# Mutating a minibinder against an ATP-binding protein

The target is an ATP-binding protein from Pseudomonadota.

Target sequence: MDQETNIVACSDTAALHMVCGKIASGKSSLTARLAAAPRRVLLSEDKWIACLYPDEIHTLSDYMNRTARIRTLLTDHIVSLLTAGTSVVLDFPFNTVGARTWGASLYRAAGCEHRLHYLEVSDEICKSRLKARNLSGEHPFQTSEEQFDQITSYFVPPAHGEGFNLITYDETGKVRY

Starting binder sequence: MSPDEIKDAVLIHLRAFARAPLEKVQEEIEEMGEDNPVAQALRKIFKLFGIEDPSKMSEEEKTEARRQILALIL

Predicted structure:
Amino acid sequence: MDQETNIVACSDTAALHMVCGKIASGKSSLTARLAAAPRRVLLSEDKWIACLYPDEIHTLSDYMNRTARIRTLLTDHIVSLLTAGTSVVLDFPFNTVGARTWGASLYRAAGCEHRLHYLEVSDEICKSRLKARNLSGEHPFQTSEEQFDQITSYFVPPAHGEGFNLITYDETGKVRY
Amino acid sequence: MSPDEIKDAVLIHLRAFARAPLEKVQEEIEEMGEDNPVAQALRKIFKLFGIEDPSKMSEEEKTEARRQILALIL
């Protein structure tokens, strides 16, 4: 059934939807919910890489060059979708200021609405969820707290000064007011 | 490079790392230079995940290290 106030949709105007949050914050679930609404197109960077470049990435430079090409092409395409009145959900990494700046360039160029969906979940809850996932057994990882802390240190929470229309979610996936 | 730009570069390189042979990744990181802050961060991460000498790792160990890192950045 439709998610009412927890998923913001612009029925008459296209919007760009971006999602950020730490590991195990629920990004995949929220992204799928956002994409399920009508007149929205989901674009996933990993699917484009896998489709366009099977077995072609042998170095870090290969990856960097190819993702740059993808983003160059997709920038114009995303703007065209938004300008034509189609909402876009981006399954791209938006966990840093630089990544979000690219996202901002898209809705600015299209002149359309946007939402940055932020899953604001504490480190403790994320660690607990990661432990539970590790124990559930399908190819479990044993991730140490030090490994989690190091990788999570590269996540930059969105700041109000970045100028996004921010929708913040709690650990249960409900909108925080 | 600002701190935010370093963080973005580290995460981008980790996504690339999960897709490329470990030996080539390690060579590229060394070519970036001792003073490069992105390379310094990547070397620290590799040590935390047990990746010091890929030539001594089995293919199964390499695959598992990639899976562990990828799971944490996606």

Every structure and binding outcome here comes from computation, not from experiment.

## 1. L74R

What happens when the binder's last residue becomes positively charged?

L74R is expected to be a stronger binder than the starting design and becomes the baseline. Leu74 only grazes the target's Lys27 and Asp46, and Arg74 likewise only grazes Ile23 and Lys27. The binder's Arg67 gains a contact with target His139. A positive charge near acidic Asp46 may help, though this variant shows no salt bridge from Arg74.

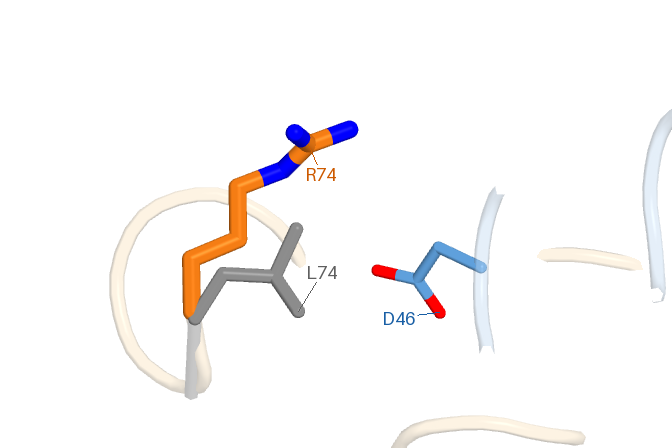
L74R near target Asp46, with the old side chain in gray, the new one in orange and the target in blue. These views use one predicted model apiece and draw its polar contacts as dashes; the description keeps to bonds found in a majority of the models.

## 2. R19Y

How does an aromatic ring compare with arginine at position 19, in helix 1?

R19Y is expected to bind about as well as the baseline, so Arg19 stays. Tyrosine gives up the salt bridge to target Asp46, but still rests against Ile57 and Tyr63 and also reaches Ile49. The added nonpolar contact may offset the lost charge pair.

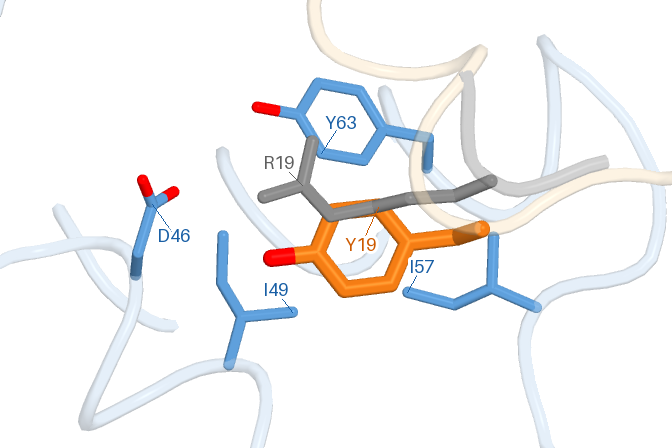
R19Y with target Asp46, Ile49, Ile57 and Tyr63.

## 3. E28R

What does reversing a charge in helix 2 do?

With E28R, the design is expected to be a weaker binder, and the mutation is dropped. Glu28 lies against the target's Thr59 and Leu60 and hydrogen-bonds to the backbone of Leu60 and Ser61, whereas Arg28 makes no lasting contact. A carboxylate can accept hydrogen bonds from backbone NH groups at the start of a helix. Arginine cannot, which probably explains the loss.

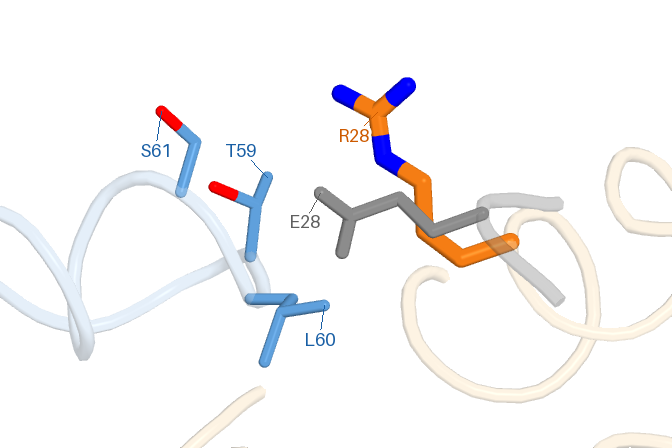
E28R with target Thr59, Leu60 and Ser61.

## 4. F49Y

What follows from adding a hydroxyl to the binder's Phe49, in helix 3?

F49Y is expected to be a weaker binder and is not kept. Phenylalanine touches the target's Gln147 and Ile151, while tyrosine retains only Gln147. The binder's Asp4, His13 and Ala20 also lose contacts, so the longer, more polar side chain may shift how the binder sits.

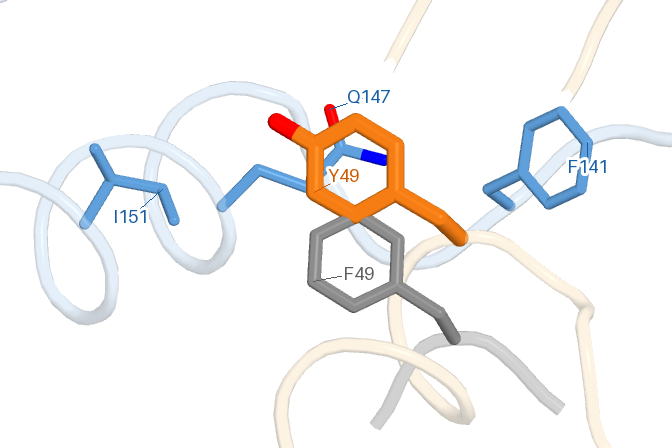
F49Y with target Phe141, Gln147 and Ile151.

## 5. R15L

How does leucine fare in place of Arg15, in the binder's first helix?

A weaker binder is expected from R15L, so the baseline stands. Both side chains pack against the target's Tyr63 and Pro93, leaving the direct contacts uninformative. Arg15 pairs with target Asp46 in the starting design, though not in the baseline, and its charge may still be useful nearby. Farther away, the binder's Arg67 and Leu72 lose touch with target His139 and Leu130, respectively.

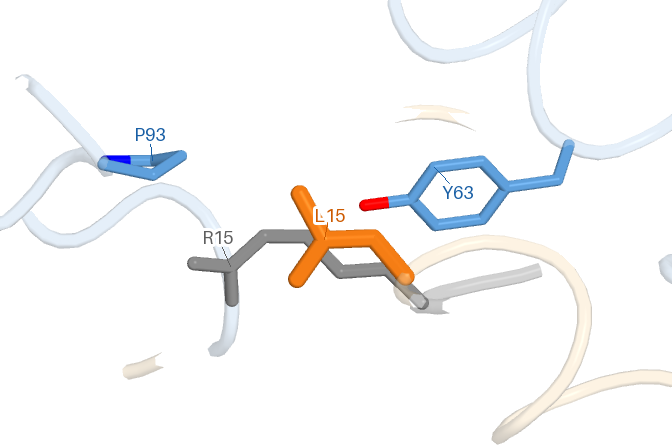
R15L with target Tyr63 and Pro93.

## 6. L48F

What does a larger hydrophobic residue do at position 48, in helix 3?

The L48F variant is expected to be a weaker binder and is set aside. Like leucine, phenylalanine lies against the target's Glu146 and Gln150 and keeps a backbone hydrogen bond to Gln147. The binder's Gln68 gains a hydrogen bond to the backbone of target Phe141, but its Lys44 loses one to Gln150. The ring may be disturbing that neighboring pair.

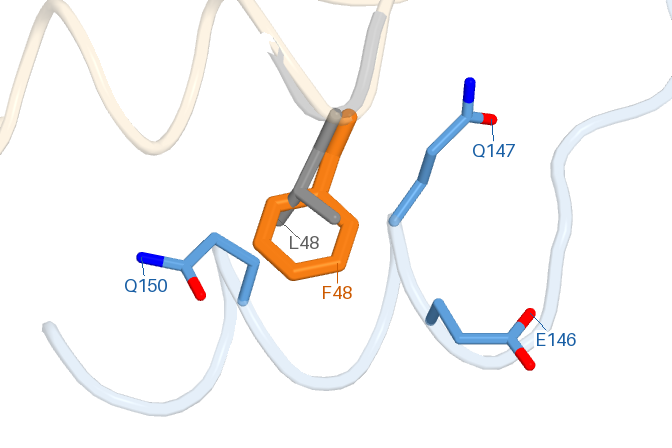
L48F with target Glu146, Gln147 and Gln150.

## 7. E28Y

What if binder position 28 carries an uncharged aromatic side chain?

E28Y is expected to be a weaker binder, so Glu28 remains. Tyrosine touches target Leu60 but loses Thr59 and the hydrogen bonds to the target backbone, and the binder's Val25 comes away from Leu60. Together with E28R, this suggests that the site favors the carboxylate itself, and that avoiding positive charge is not enough.

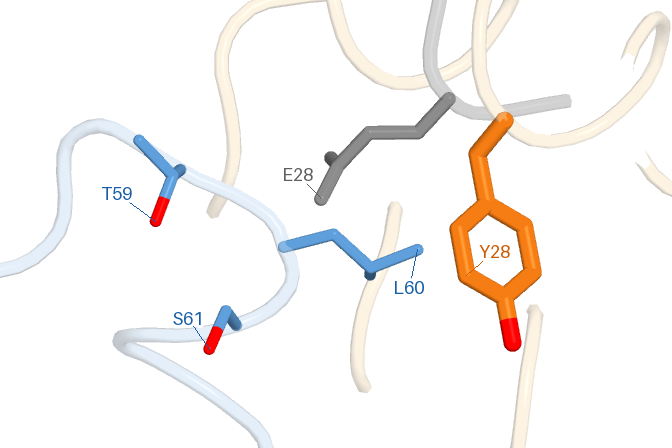
E28Y with target Thr59, Leu60 and Ser61.

## 8. E64K

How does the design respond to a charge reversal in helix 4?

E64K leaves expected binding about the same and is not carried forward. Glu64 only brushes the target's His139, Pro140 and Phe141. Lys64 settles against Phe141, but the binder's Arg67 loses target His139 and its Leu72 loses Leu130. These shifts may cancel, with neither charge clearly preferred.

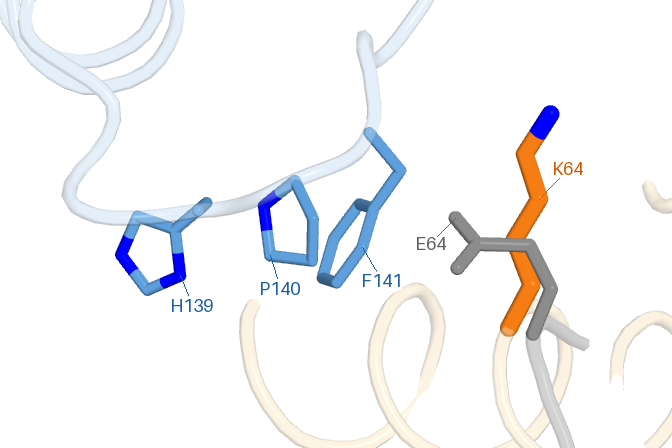
E64K with target His139, Pro140 and Phe141.

## 9. F49T

What happens when a small polar residue replaces the binder's Phe49?

F49T is expected to be a comparable binder, and the baseline keeps Phe49. Threonine trades packing against the target's Gln147 and Ile151 for a hydrogen bond to Gln147, which the binder's Leu48 now also packs against. The contacts lost with F49Y disappear here too, so they alone cannot explain that result. Threonine's new bond may compensate where tyrosine offers none.

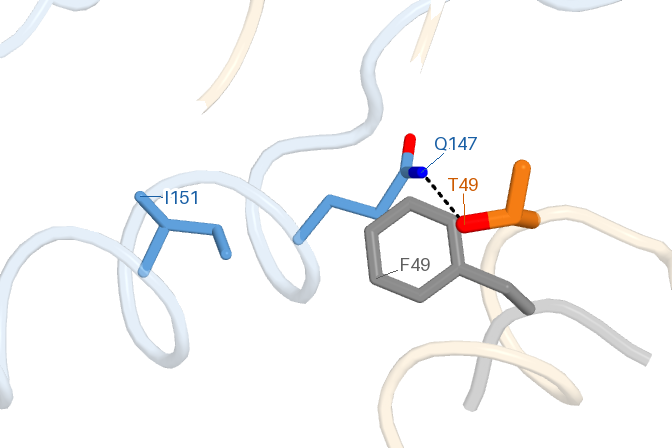
F49T with target Gln147 and Ile151.

## 10. A71M

What comes of a longer nonpolar side chain at position 71, in helix 4?

Little change in binding is expected from A71M, so it is left out. Alanine only skims the target's Ile23 and Arg133. Methionine lies against Arg133, but the binder's Arg67 loses target His139, possibly an even trade.

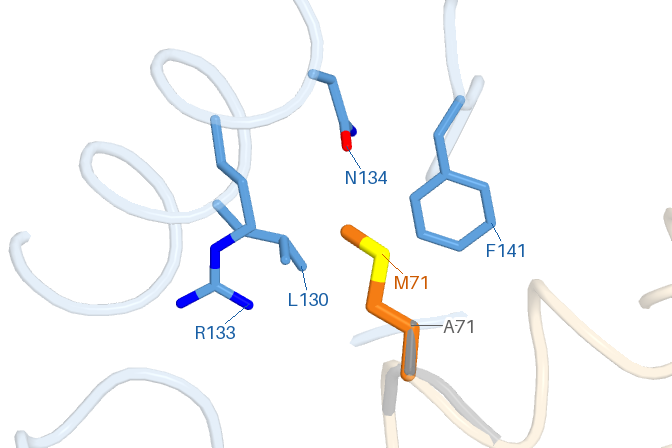
A71M with target Leu130, Arg133, Asn134 and Phe141.

## 11. A16K

How does lysine compare with alanine at position 16, in helix 1?

A16K is expected to be a far weaker binder and is discarded. Ala16 nestles against the target's Leu60 and Tyr63. With lysine, the binder cannot be placed reliably on the target, so there are no new contacts to read. The likely reason is that a long, charged side chain does not fit a nonpolar spot suited to a methyl group.

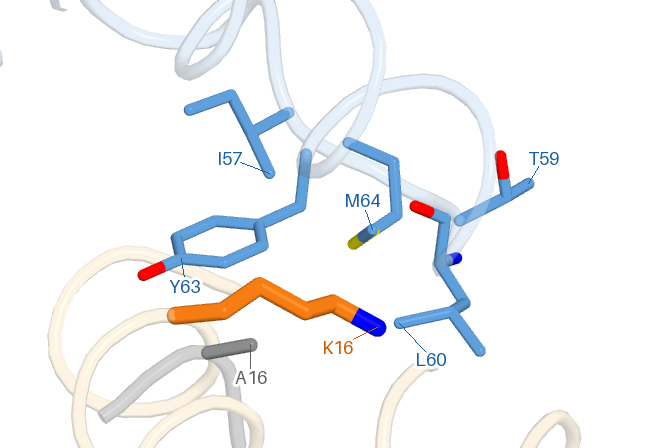
A16K with target Ile57, Thr59, Leu60, Tyr63 and Met64.

## 12. A71R

What if binder position 71 is both long and charged?

With A71R, expected binding stays level, and Ala71 is retained. Arginine replaces alanine's faint contacts with the target's Ile23 and Arg133 with a hydrogen bond to Asn134. As with methionine, the position seems to have room, but the added contact may only repay the cost of immobilizing a flexible side chain.

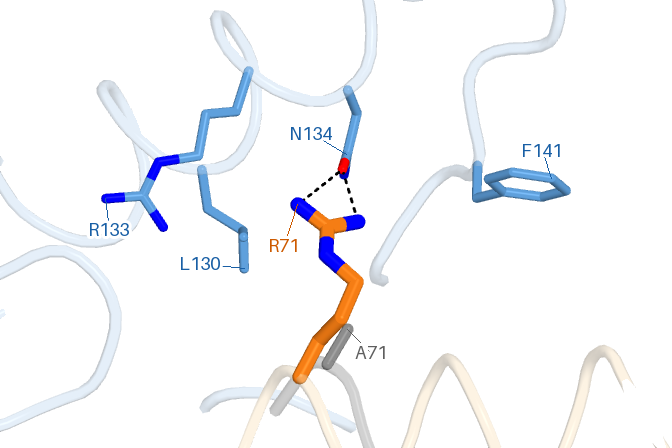
A71R with target Leu130, Arg133, Asn134 and Phe141.

## 13. P21D

What does replacing the proline between the binder's first two helices do?

P21D is expected to be a stronger binder, and the mutation joins L74R in the baseline. Asp21 keeps proline's contact with target His58 and adds a hydrogen bond between their backbones. The binder's Lys24 also reaches target Thr59, while its Arg19 loses Ile57. Proline lacks a backbone NH and restricts loop shape, so the gain may owe more to removing it than to aspartate's charge.

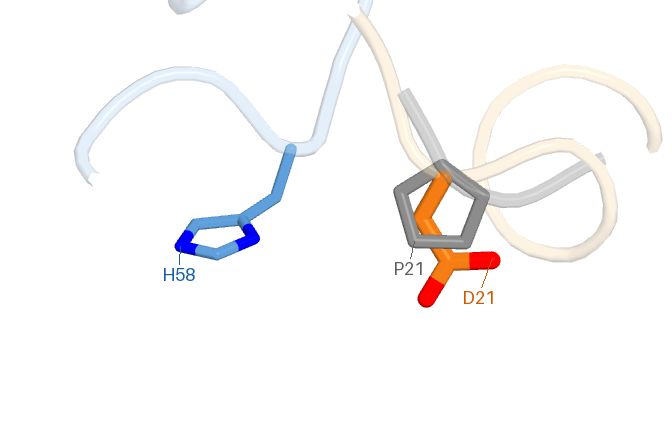
P21D with target His58.

## 14. Q68V

How does valine compare with glutamine at position 68, in helix 4?

Q68V is expected to bind much like the baseline, which keeps Gln68. Either side chain rests against target Phe141, and no other contact changes. This contact apparently does not need glutamine's amide.

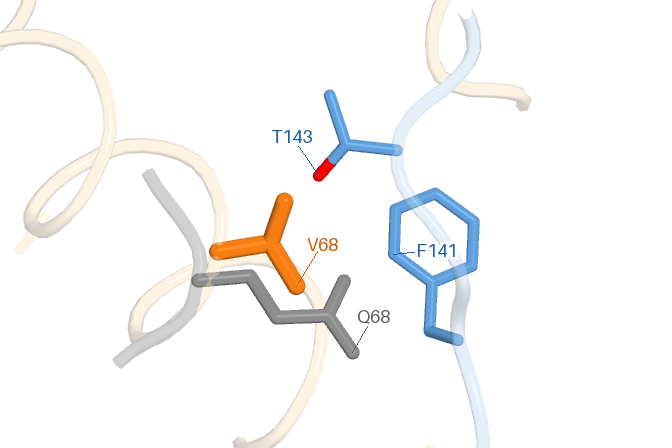
Q68V with target Phe141 and Thr143.

## 15. F17I

What happens when a branched side chain replaces the ring at position 17, in helix 1?

A stronger binder is expected from F17I, which enters the baseline. Both residues make only glancing contact with target Leu60, so the local contacts do not explain the gain. Elsewhere, the binder's Arg19 regains target Ile57, and its Ala71 packs against Phe141 and makes a backbone hydrogen bond to Arg133. Isoleucine may act indirectly, by changing how the binder's helices settle together.

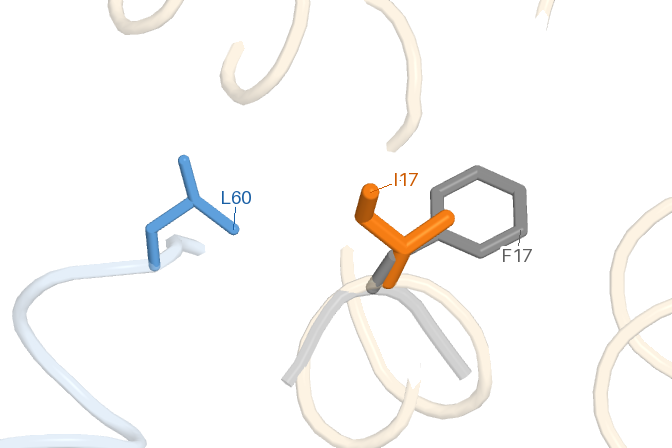
F17I with target Leu60.

## Which design ranks highest?

The best design carries F17I/P21D/L74R and is expected to be a far stronger binder than the start. Its interface is predicted with confidence, and Arg74 now forms a salt bridge with target Asp46.

Final binder sequence: MSPDEIKDAVLIHLRAIARADLEKVQEEIEEMGEDNPVAQALRKIFKLFGIEDPSKMSEEEKTEARRQILALIR

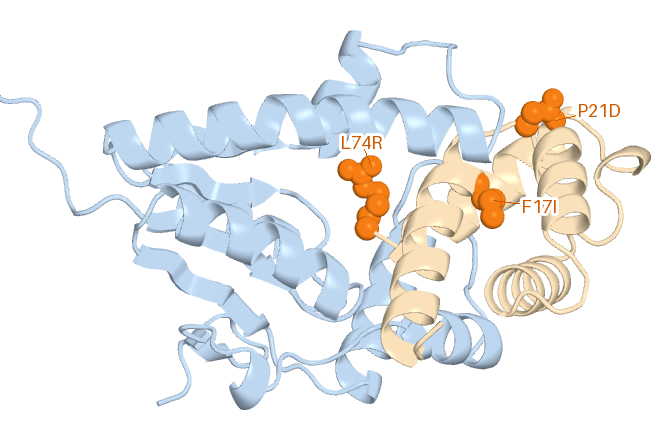
The final complex, with the target in pale blue, the binder in pale orange and the F17I/P21D/L74R side chains as orange spheres.

## What does this target want from a binder?

The predictions favor a close fit around the target's His58 to Met64. On the binder, that means a small alanine at 16, glutamate at 28 to bond with the target backbone, and aspartate over proline at 21. Isoleucine is preferred to phenylalanine at 17, probably for indirect reasons. Near target Asp46, they favor arginine over leucine at binder positions 15 and 74, while 19 accepts arginine or tyrosine.

The binder's nonpolar Val10, Leu11, Ile45 and Leu72 cover the target's Ile151 and Tyr154 patch, although no variant tests them. Beside them, leucine suits position 48, and phenylalanine or threonine suits 49. Positions 64, 68 and 71 tolerate the mutations tried without benefiting.

Above all, the predictions argue against lysine at binder position 16. They also disfavor arginine or tyrosine at 28, and the bulkier choices of phenylalanine at 48 and tyrosine at 49.